# An antibody Fv against the helical face of acyl carrier protein

An arginine projects from a helix of an alphaproteobacterial acyl carrier protein, and both chains of the starting antibody Fv converged on it. Every structure and outcome described here came from computational prediction, and binding was never measured.

Target sequence: MSADNVFQRLSQVISRELGCDISDIHRDTSADDIDGWDSLAHARLILKIEEVFDLRLPGDKLFELDNVGDLVVLVSDAQG

Starting design: VH: QVQLQQWGAGLLKPSETLSLTCGVYGEIDYNLLYSWVRQPPGKRLEWIGEIFNPESTEYHPSLKSRVTISLDMSKNQFSLNLTSVTAADTAVYFCARQANDPDLVFGPWGQGTLVTVSS VL: DIQMTQSPSFVSASVGDRVTITCRASQGINSMLAWYQQKPGKAPKLVIYAASNLQSGVPSRFSGSGSGTEFTLTISSLQPEDFATYYCQHYRGHISFGQGTKLEIK

Predicted structure:
Amino acid sequence: MSADNVFQRLSQVISRELGCDISDIHRDTSADDIDGWDSLAHARLILKIEEVFDLRLPGDKLFELDNVGDLVVLVSDAQG
Amino acid sequence: QVQLQQWGAGLLKPSETLSLTCGVYGEIDYNLLYSWVRQPPGKRLEWIGEIFNPESTEYHPSLKSRVTISLDMSKNQFSLNLTSVTAADTAVYFCARQANDPDLVFGPWGQGTLVTVSS
Amino acid sequence: DIQMTQSPSFVSASVGDRVTITCRASQGINSMLAWYQQKPGKAPKLVIYAASNLQSGVPSRFSGSGSGTEFTLTISSLQPEDFATYYCQHYRGHISFGQGTKLEIK
Repeated sequence: MSADNVFQRLSQVISRELGCDISDIHRDTSADDIDGWDSLAHARLILKIEEVFDLRLPGDKLFELDNVGDLVVLVSDAQG
Repeated sequence: QVQLQQWGAGLLKPSETLSLTCGVYGEIDYNLLYSWVRQPPGKRLEWIGEIFNPESTEYHPSLKSRVTISLDMSKNQFSLNLTSVTAADTAVYFCARQANDPDLVFGPWGQGTLVTVSS
Repeated sequence: DIQMTQSPSFVSASVGDRVTITCRASQGINSMLAWYQQKPGKAPKLVIYAASNLQSGVPSRFSGSGSGTEFTLTISSLQPEDFATYYCQHYRGHISFGQGTKLEIK
């Protein structure tokens, strides 16, 4: 998948898992910008992303993400 | 102006495989979700699963072991295969697109295909 | 998974009546709720998205409200073309639909 395709799929997953408006999700969106994106929700979201993309994300980088754009990079790198 | 039209066999025997195809006509967008939904006669709609850019699928957990959704980008078609059917799989099957704007909702839909599993 | 329960299951009403249909979610879904109208032999048609937003082309007599676990669809002055079955649908996590409310002519 291209980075744009990864971003789009991540936006769909985030919107459905957190119950937020997909139009509010941008590459610079952080967890603080979305109501209910606490540490428990973050862990559940990561598990869902791993399921939807059929991959594993490096655990040492999961808590260093500043925004959705960083997550796009992490997922794209894990695909390839 | 996107339109969905669907086709496939509507009469099956128990243990056979249901196979339906949905054609997407007009300007297709592979950044959207393409889904299958079914409705048993007189009952509620039931989401089966979705496909995004042939590399990503998600299925309802109760059907996951029997269902495959595939996308053929060269034909702008996506398909549903449901194995080992029983009478409980009798339903009208719809293909549908899920939008990203204004929200993740269904539309347009295919015309529906009644699938009957006889005894 | 989140279960959706609609009430009432049936409504018998006259043209011009105000009709309210409710939908309850077993868990919080924020505003991730849509309402669909379905006529016999047809695919569903979107009426309301995100709990309260009217879909383009839908008459303004339709309105939606609610958040969290309780939601309503209201038709302020029922028209002959509004007799149909109405379904709520959540889209938080796995998608599911309510059992439907059939709206019939009295």

Numbering runs sequentially along each chain. Binder residues carry the prefix VH or VL, and all others belong to the target.

The arginine, Arg16, formed salt bridges with VH Glu50 and VH Glu58 and lay against VL Ile95. Earlier in its helix, Asn5, Gln8, Arg9 and Gln12 cradled VH Phe52, while a neighboring helix presented Lys48, Glu51 and Val52.

## CDR-H2 and CDR-L3 around the helices

In step 1, VH Glu58Asp was predicted to make the Fv bind better. The glutamate had paired with Arg16 and Lys48, close to the like charge of Glu51. Aspartate gave up Arg16, kept Lys48, remained near Glu51 and settled against Val52. The shorter acid perhaps fitted this helix more snugly, and the variant became the running best.

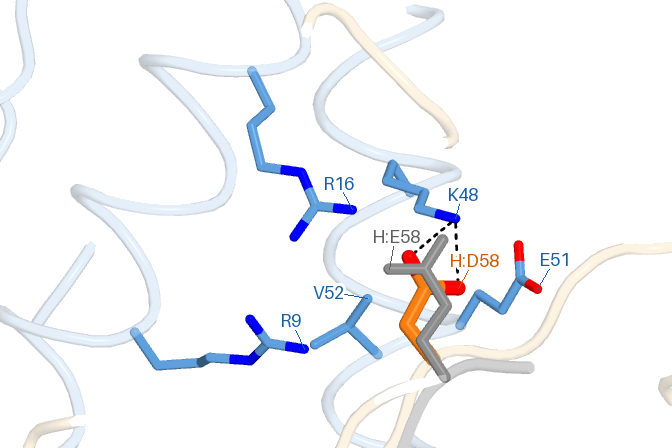
VH Glu58Asp beside Arg9, Arg16, Lys48, Glu51 and Val52, with the old side chain gray, the new one orange and target residues blue. Throughout, dashed lines are the polar contacts of just the one model drawn; the text counts only contacts that most of the models share.

Step 2 combined VH Phe52Glu with VL Gly93Asp, giving a far weaker binder by the model's reckoning. The aromatic ring had covered Met1, Asn5, Gln8, Arg9 and Gln12, and the glycine backbone had hydrogen-bonded to Arg16. The variant could not be placed reliably, and this step alone could not apportion the damage.

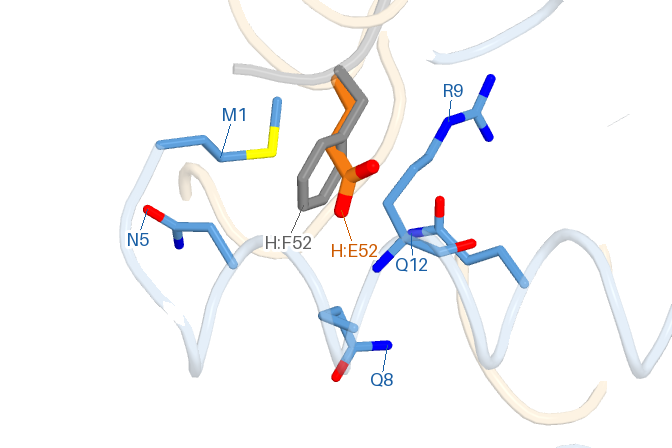
VH Phe52Glu, laid onto the earlier pose, with Met1, Asn5, Gln8, Arg9 and Gln12.

In step 3, the computed affinity of VH Asp58Pro came out far behind the running best. Proline lost the Lys48 salt bridge and only grazed Arg9 and Val52, while VH Phe52 slipped from Gln8 and Gln12. Removing the charge and constraining the backbone may both have unsettled CDR-H2.

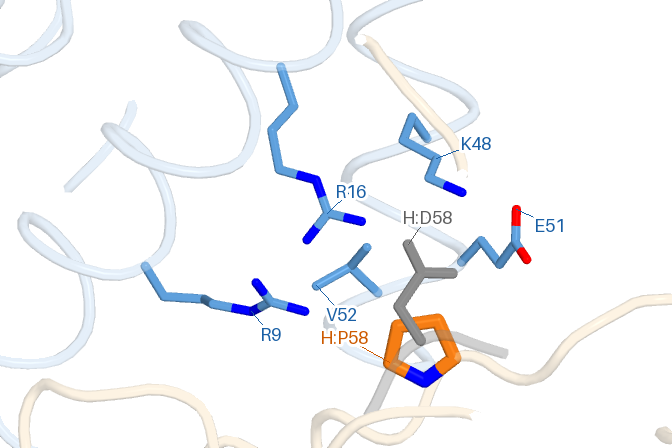
VH Asp58Pro with Arg9, Arg16, Lys48, Glu51 and Val52.

Step 4, VH Asp58Lys with VL Arg92Ser, was expected to lower affinity sharply. No dependable pose emerged. A lysine facing Lys48 would replace attraction with repulsion, but the effect could not be separated from losing VL Arg92, which had lain along Leu18 and Gly19.

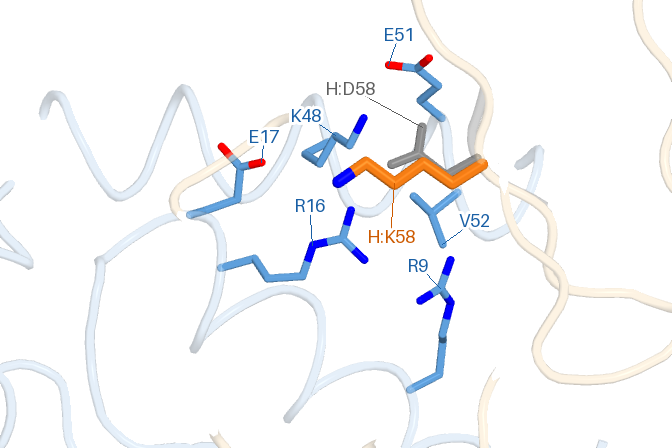
VH Asp58Lys, laid onto the earlier pose, with Arg9, Arg16, Glu17, Lys48, Glu51 and Val52.

## Polar contacts across the site

With VH Asn100Gln in step 5, predicted recognition continued essentially unaltered. The asparagine had hydrogen-bonded to Gln12 and touched Ile22. The longer amide did both and also reached Gln8, but VH Asn31 lost Asn5 and VL Ile95 lost Arg16. Gains and losses apparently balanced, and the change was not kept.

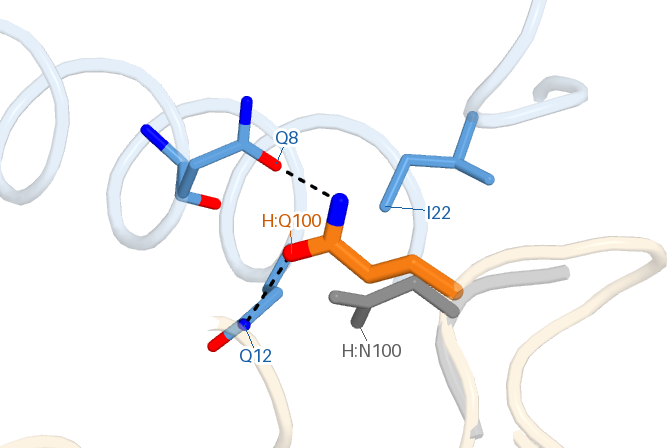
VH Asn100Gln with Gln8, Gln12 and Ile22.

When VL Arg92Lys was modeled in step 6, the complex was practically unaffected. Lysine still rested on Leu18 and Gly19 but lacked arginine's hydrogen bond to the Leu18 backbone. That bond therefore seemed dispensable, although arginine stayed in the running best.

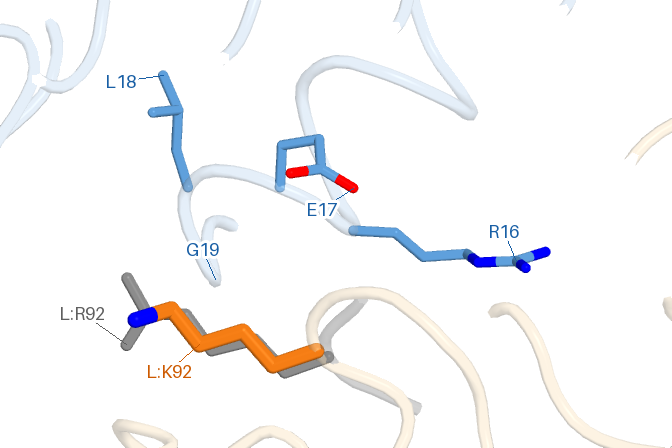
VL Arg92Lys with Arg16, Glu17, Leu18 and Gly19.

In step 7, VH Ser56Glu was predicted to make the Fv bind worse. Serine had hydrogen-bonded to Arg9 and to the backbone of Val52. Glutamate lost both bonds and reached Met1, Phe53 and Gln79 instead. Although its charge complemented Arg9, it was probably too long to occupy the serine's niche.

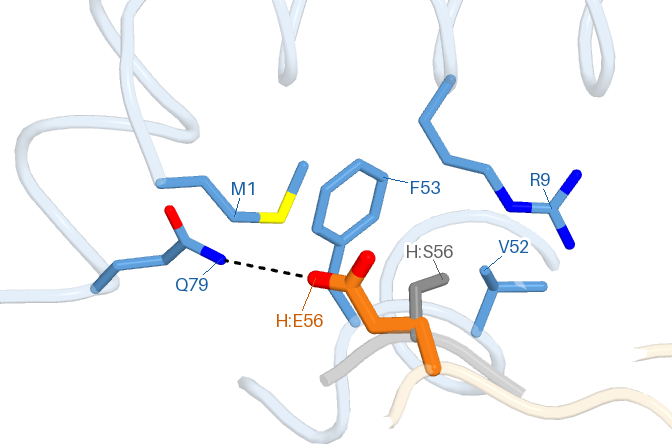
VH Ser56Glu with Met1, Arg9, Val52, Phe53 and Gln79.

Step 8 made VL Gly93Asp alone, which the model reckoned about as good a binder as the running best. Glycine's backbone bonding to Arg16 gave way to a salt bridge with Lys48, at the price of a like charge near Glu17. The change was not kept, but its neutrality pointed to VH Phe52Glu as the likely cause of the loss in step 2.

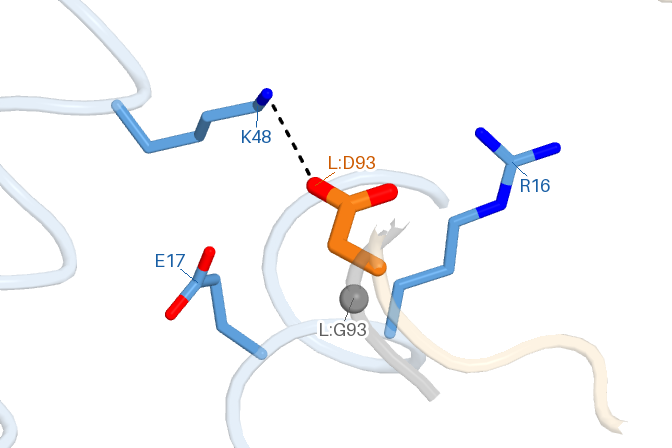
VL Gly93Asp with Arg16, Glu17 and Lys48.

## The faces opposite Gln12, Lys48 and Gly19

In step 9, the computed affinity of VH Leu33Tyr fell far behind the running best. Leucine had rested against Gln12, and with tyrosine the model found no convincing arrangement of the complex. Crowding by the larger, rigid ring was a plausible explanation, though no contacts were available to confirm it.

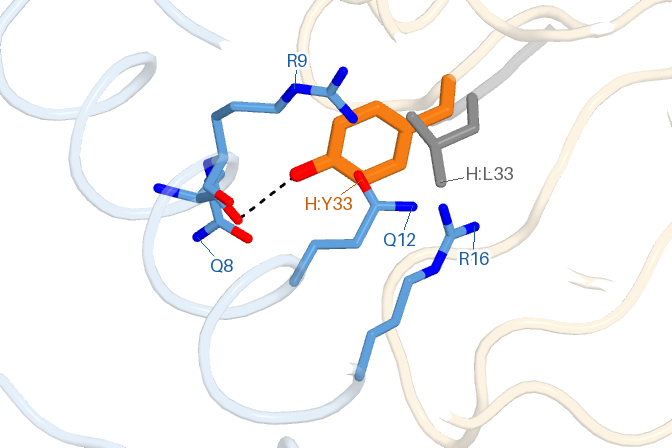
VH Leu33Tyr with Gln8, Arg9, Gln12 and Arg16.

Step 10 paired VH Asp58Arg with VL Met32Gln and was expected to reduce affinity greatly. It put a positive charge where aspartate had paired with Lys48, and a polar amide where methionine had covered Gly19. The pose was again uncertain. The resemblance to step 4 cast suspicion on a base at VH position 58, but neither change was tested alone.

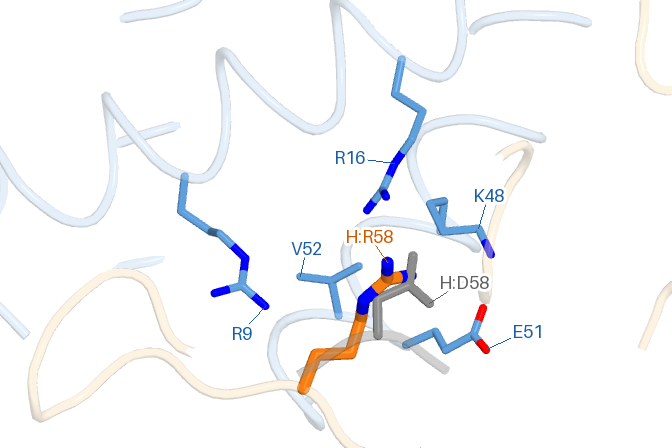
VH Asp58Arg with Arg9, Arg16, Lys48, Glu51 and Val52.

## CDR-H3 and the tip of CDR-H2

With VH Pro102Asn in step 11, predicted recognition improved greatly. Proline had made no steady contact, and asparagine only brushed Ile22 and Ser23, while VH Asn100 lost its hold on Gln12 and Ile22. These contacts did not explain the gain. Releasing proline's backbone constraint may have let CDR-H3 adopt a more suitable shape. The variant became the running best.

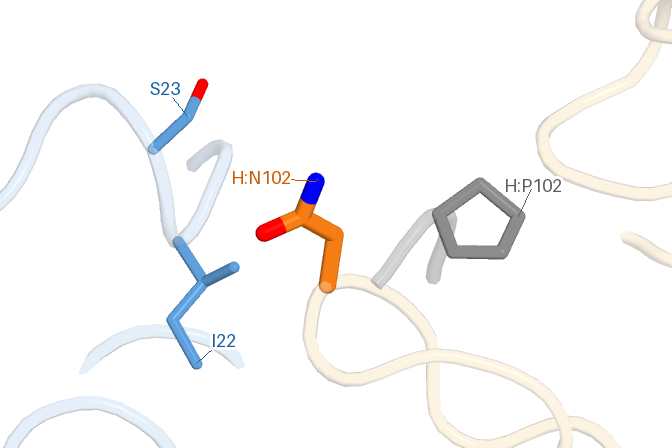
VH Pro102Asn with Ile22 and Ser23, the old binder laid onto the new pose.

When VH Glu55Ser was modeled in step 12, the stability of the complex hardly moved. The glutamate had touched Met1 in the starting design, but in this background neither it nor serine engaged the target steadily. The running best stood.

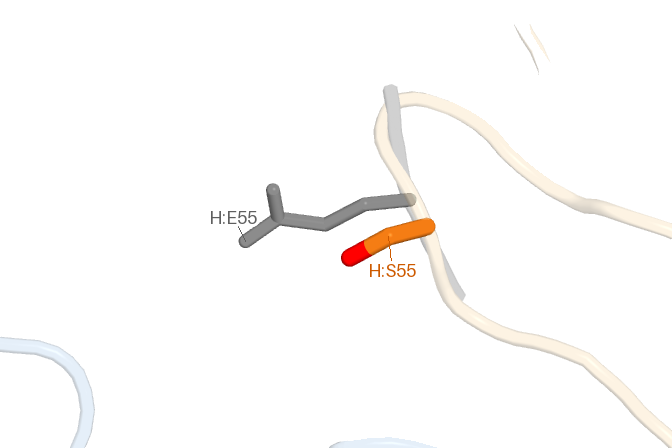
VH Glu55Ser, with no target residue near enough to be drawn.

In step 13, VH Glu55Ser together with VH Asp103Asn was predicted to make the Fv bind better. Serine again made no steady contact, and asparagine only skimmed Ile22. Elsewhere, VH Asn31 engaged Asn5 and Gln8 and VH Gln98 bonded to Gln12, although VH Leu104 left Arg16.

Since the serine alone had been neutral, the gain probably came from VH Asp103Asn, at least in this combination. The aspartate had lain near Asp21 in the starting design, so removing its charge may have eased a lingering repulsion. Both changes entered the running best.

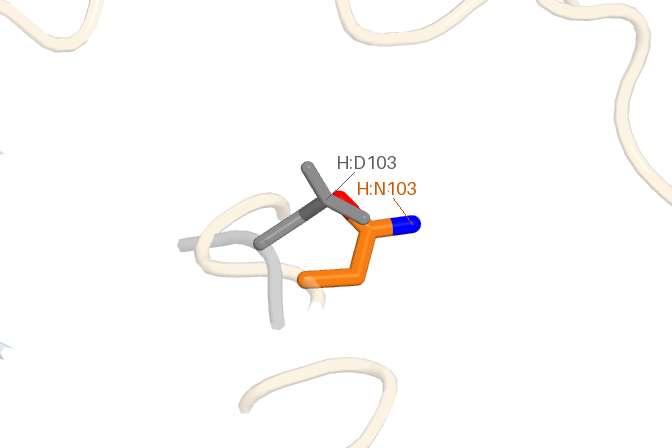
VH Asp103Asn, with no target residue near enough to be drawn.

## Side chains near Arg9, Gly19 and Ile22

Step 14, VH Ser56Tyr, gave a weaker binder in the model's estimation. The ring lay against Arg9 and Phe53 and its hydroxyl reached Gln79, but the hydrogen bonds to Arg9 and the Val52 backbone disappeared. As with glutamate, a larger side chain seemed unable to replace what serine did at close range.

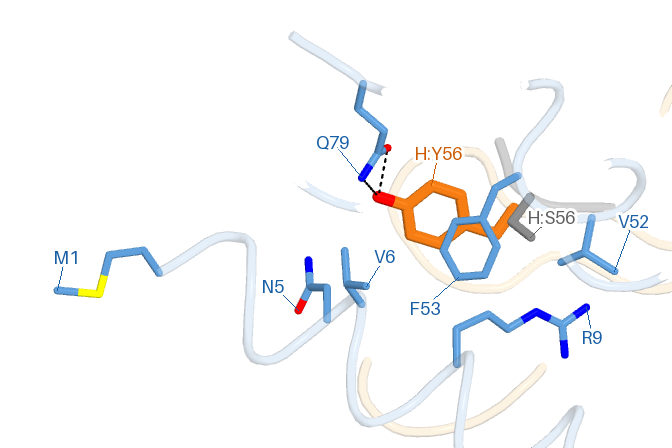
VH Ser56Tyr with Met1, Asn5, Val6, Arg9, Val52, Phe53 and Gln79.

In step 15, the computed affinity of VL Arg92His came out roughly even with the running best. Histidine lay against Leu18 and Gly19 and exchanged the backbone hydrogen bond at Leu18 for one at Arg16. Together with step 6, this suggested that covering the end of the helix mattered more than any particular bond. Arginine was retained.

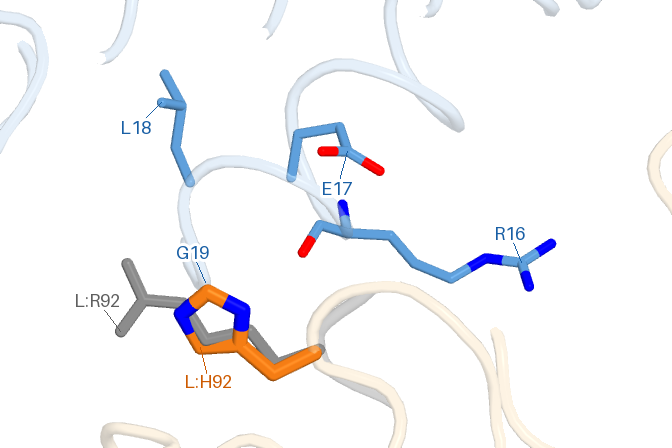
VL Arg92His with Arg16, Glu17, Leu18 and Gly19.

In step 16, VH Leu104Asp was expected to lower affinity steeply. Leucine had nestled against Gln12 and Ile22. Aspartate traded that for a salt bridge with Arg16, and the bonds from VH Asn31 to Asn5, VH Gln98 to Gln12 and VH Asp101 to Gln8 were lost. The new ion pair apparently could not repay the loss of nonpolar contact and the cost of desolvating a charge.

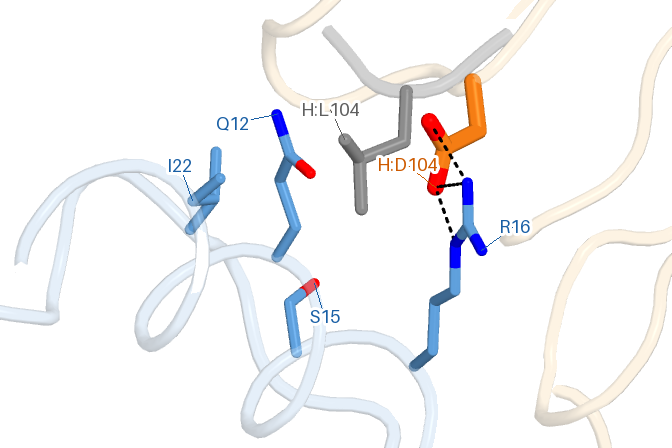
VH Leu104Asp with Gln12, Ser15, Arg16 and Ile22.

## The complete interface

The best design overall came from step 13 and carried VH Glu55Ser, Glu58Asp, Pro102Asn and Asp103Asn, with VL unchanged. It was predicted to bind far better than the starting design, and its interface was modeled with confidence.

Final design: VH: QVQLQQWGAGLLKPSETLSLTCGVYGEIDYNLLYSWVRQPPGKRLEWIGEIFNPSSTDYHPSLKSRVTISLDMSKNQFSLNLTSVTAADTAVYFCARQANDNNLVFGPWGQGTLVTVSS VL: DIQMTQSPSFVSASVGDRVTITCRASQGINSMLAWYQQKPGKAPKLVIYAASNLQSGVPSRFSGSGSGTEFTLTISSLQPEDFATYYCQHYRGHISFGQGTKLEIK

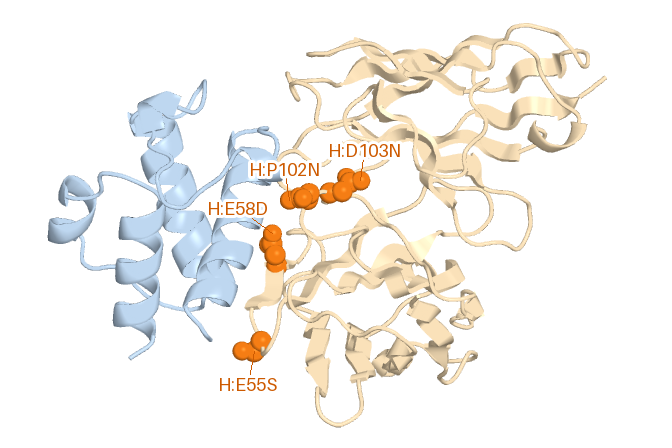
The final complex, with the target pale blue, the binder pale orange and the side chains that differ from the start as orange spheres.

## What the target wants from a binder

The predictions favored nonpolar cover for the helix bearing Gln12, supplied by an aromatic ring at VH 52 and leucines at VH 33 and VH 104. Beside this core, they favored a small hydroxyl at VH 56 for Arg9 and the Val52 backbone, and a short acid at VH 58 for Lys48. VH Glu50 paired with Arg9 and Arg16 in both the starting and final models, though it was never varied. Near Ile22 and Ser23, neutral asparagines were preferred at VH 102 and probably VH 103. VH 55, VH 100, VL 92 and VL 93 tolerated the single changes tried.

The predictions argued against tyrosine at VH 33, large side chains at VH 56, proline at VH 58 and, less certainly, a positive charge there. They also disfavored acids in place of the nonpolar residues at VH 104 and, by inference, VH 52, however inviting the target's nearby arginines appeared.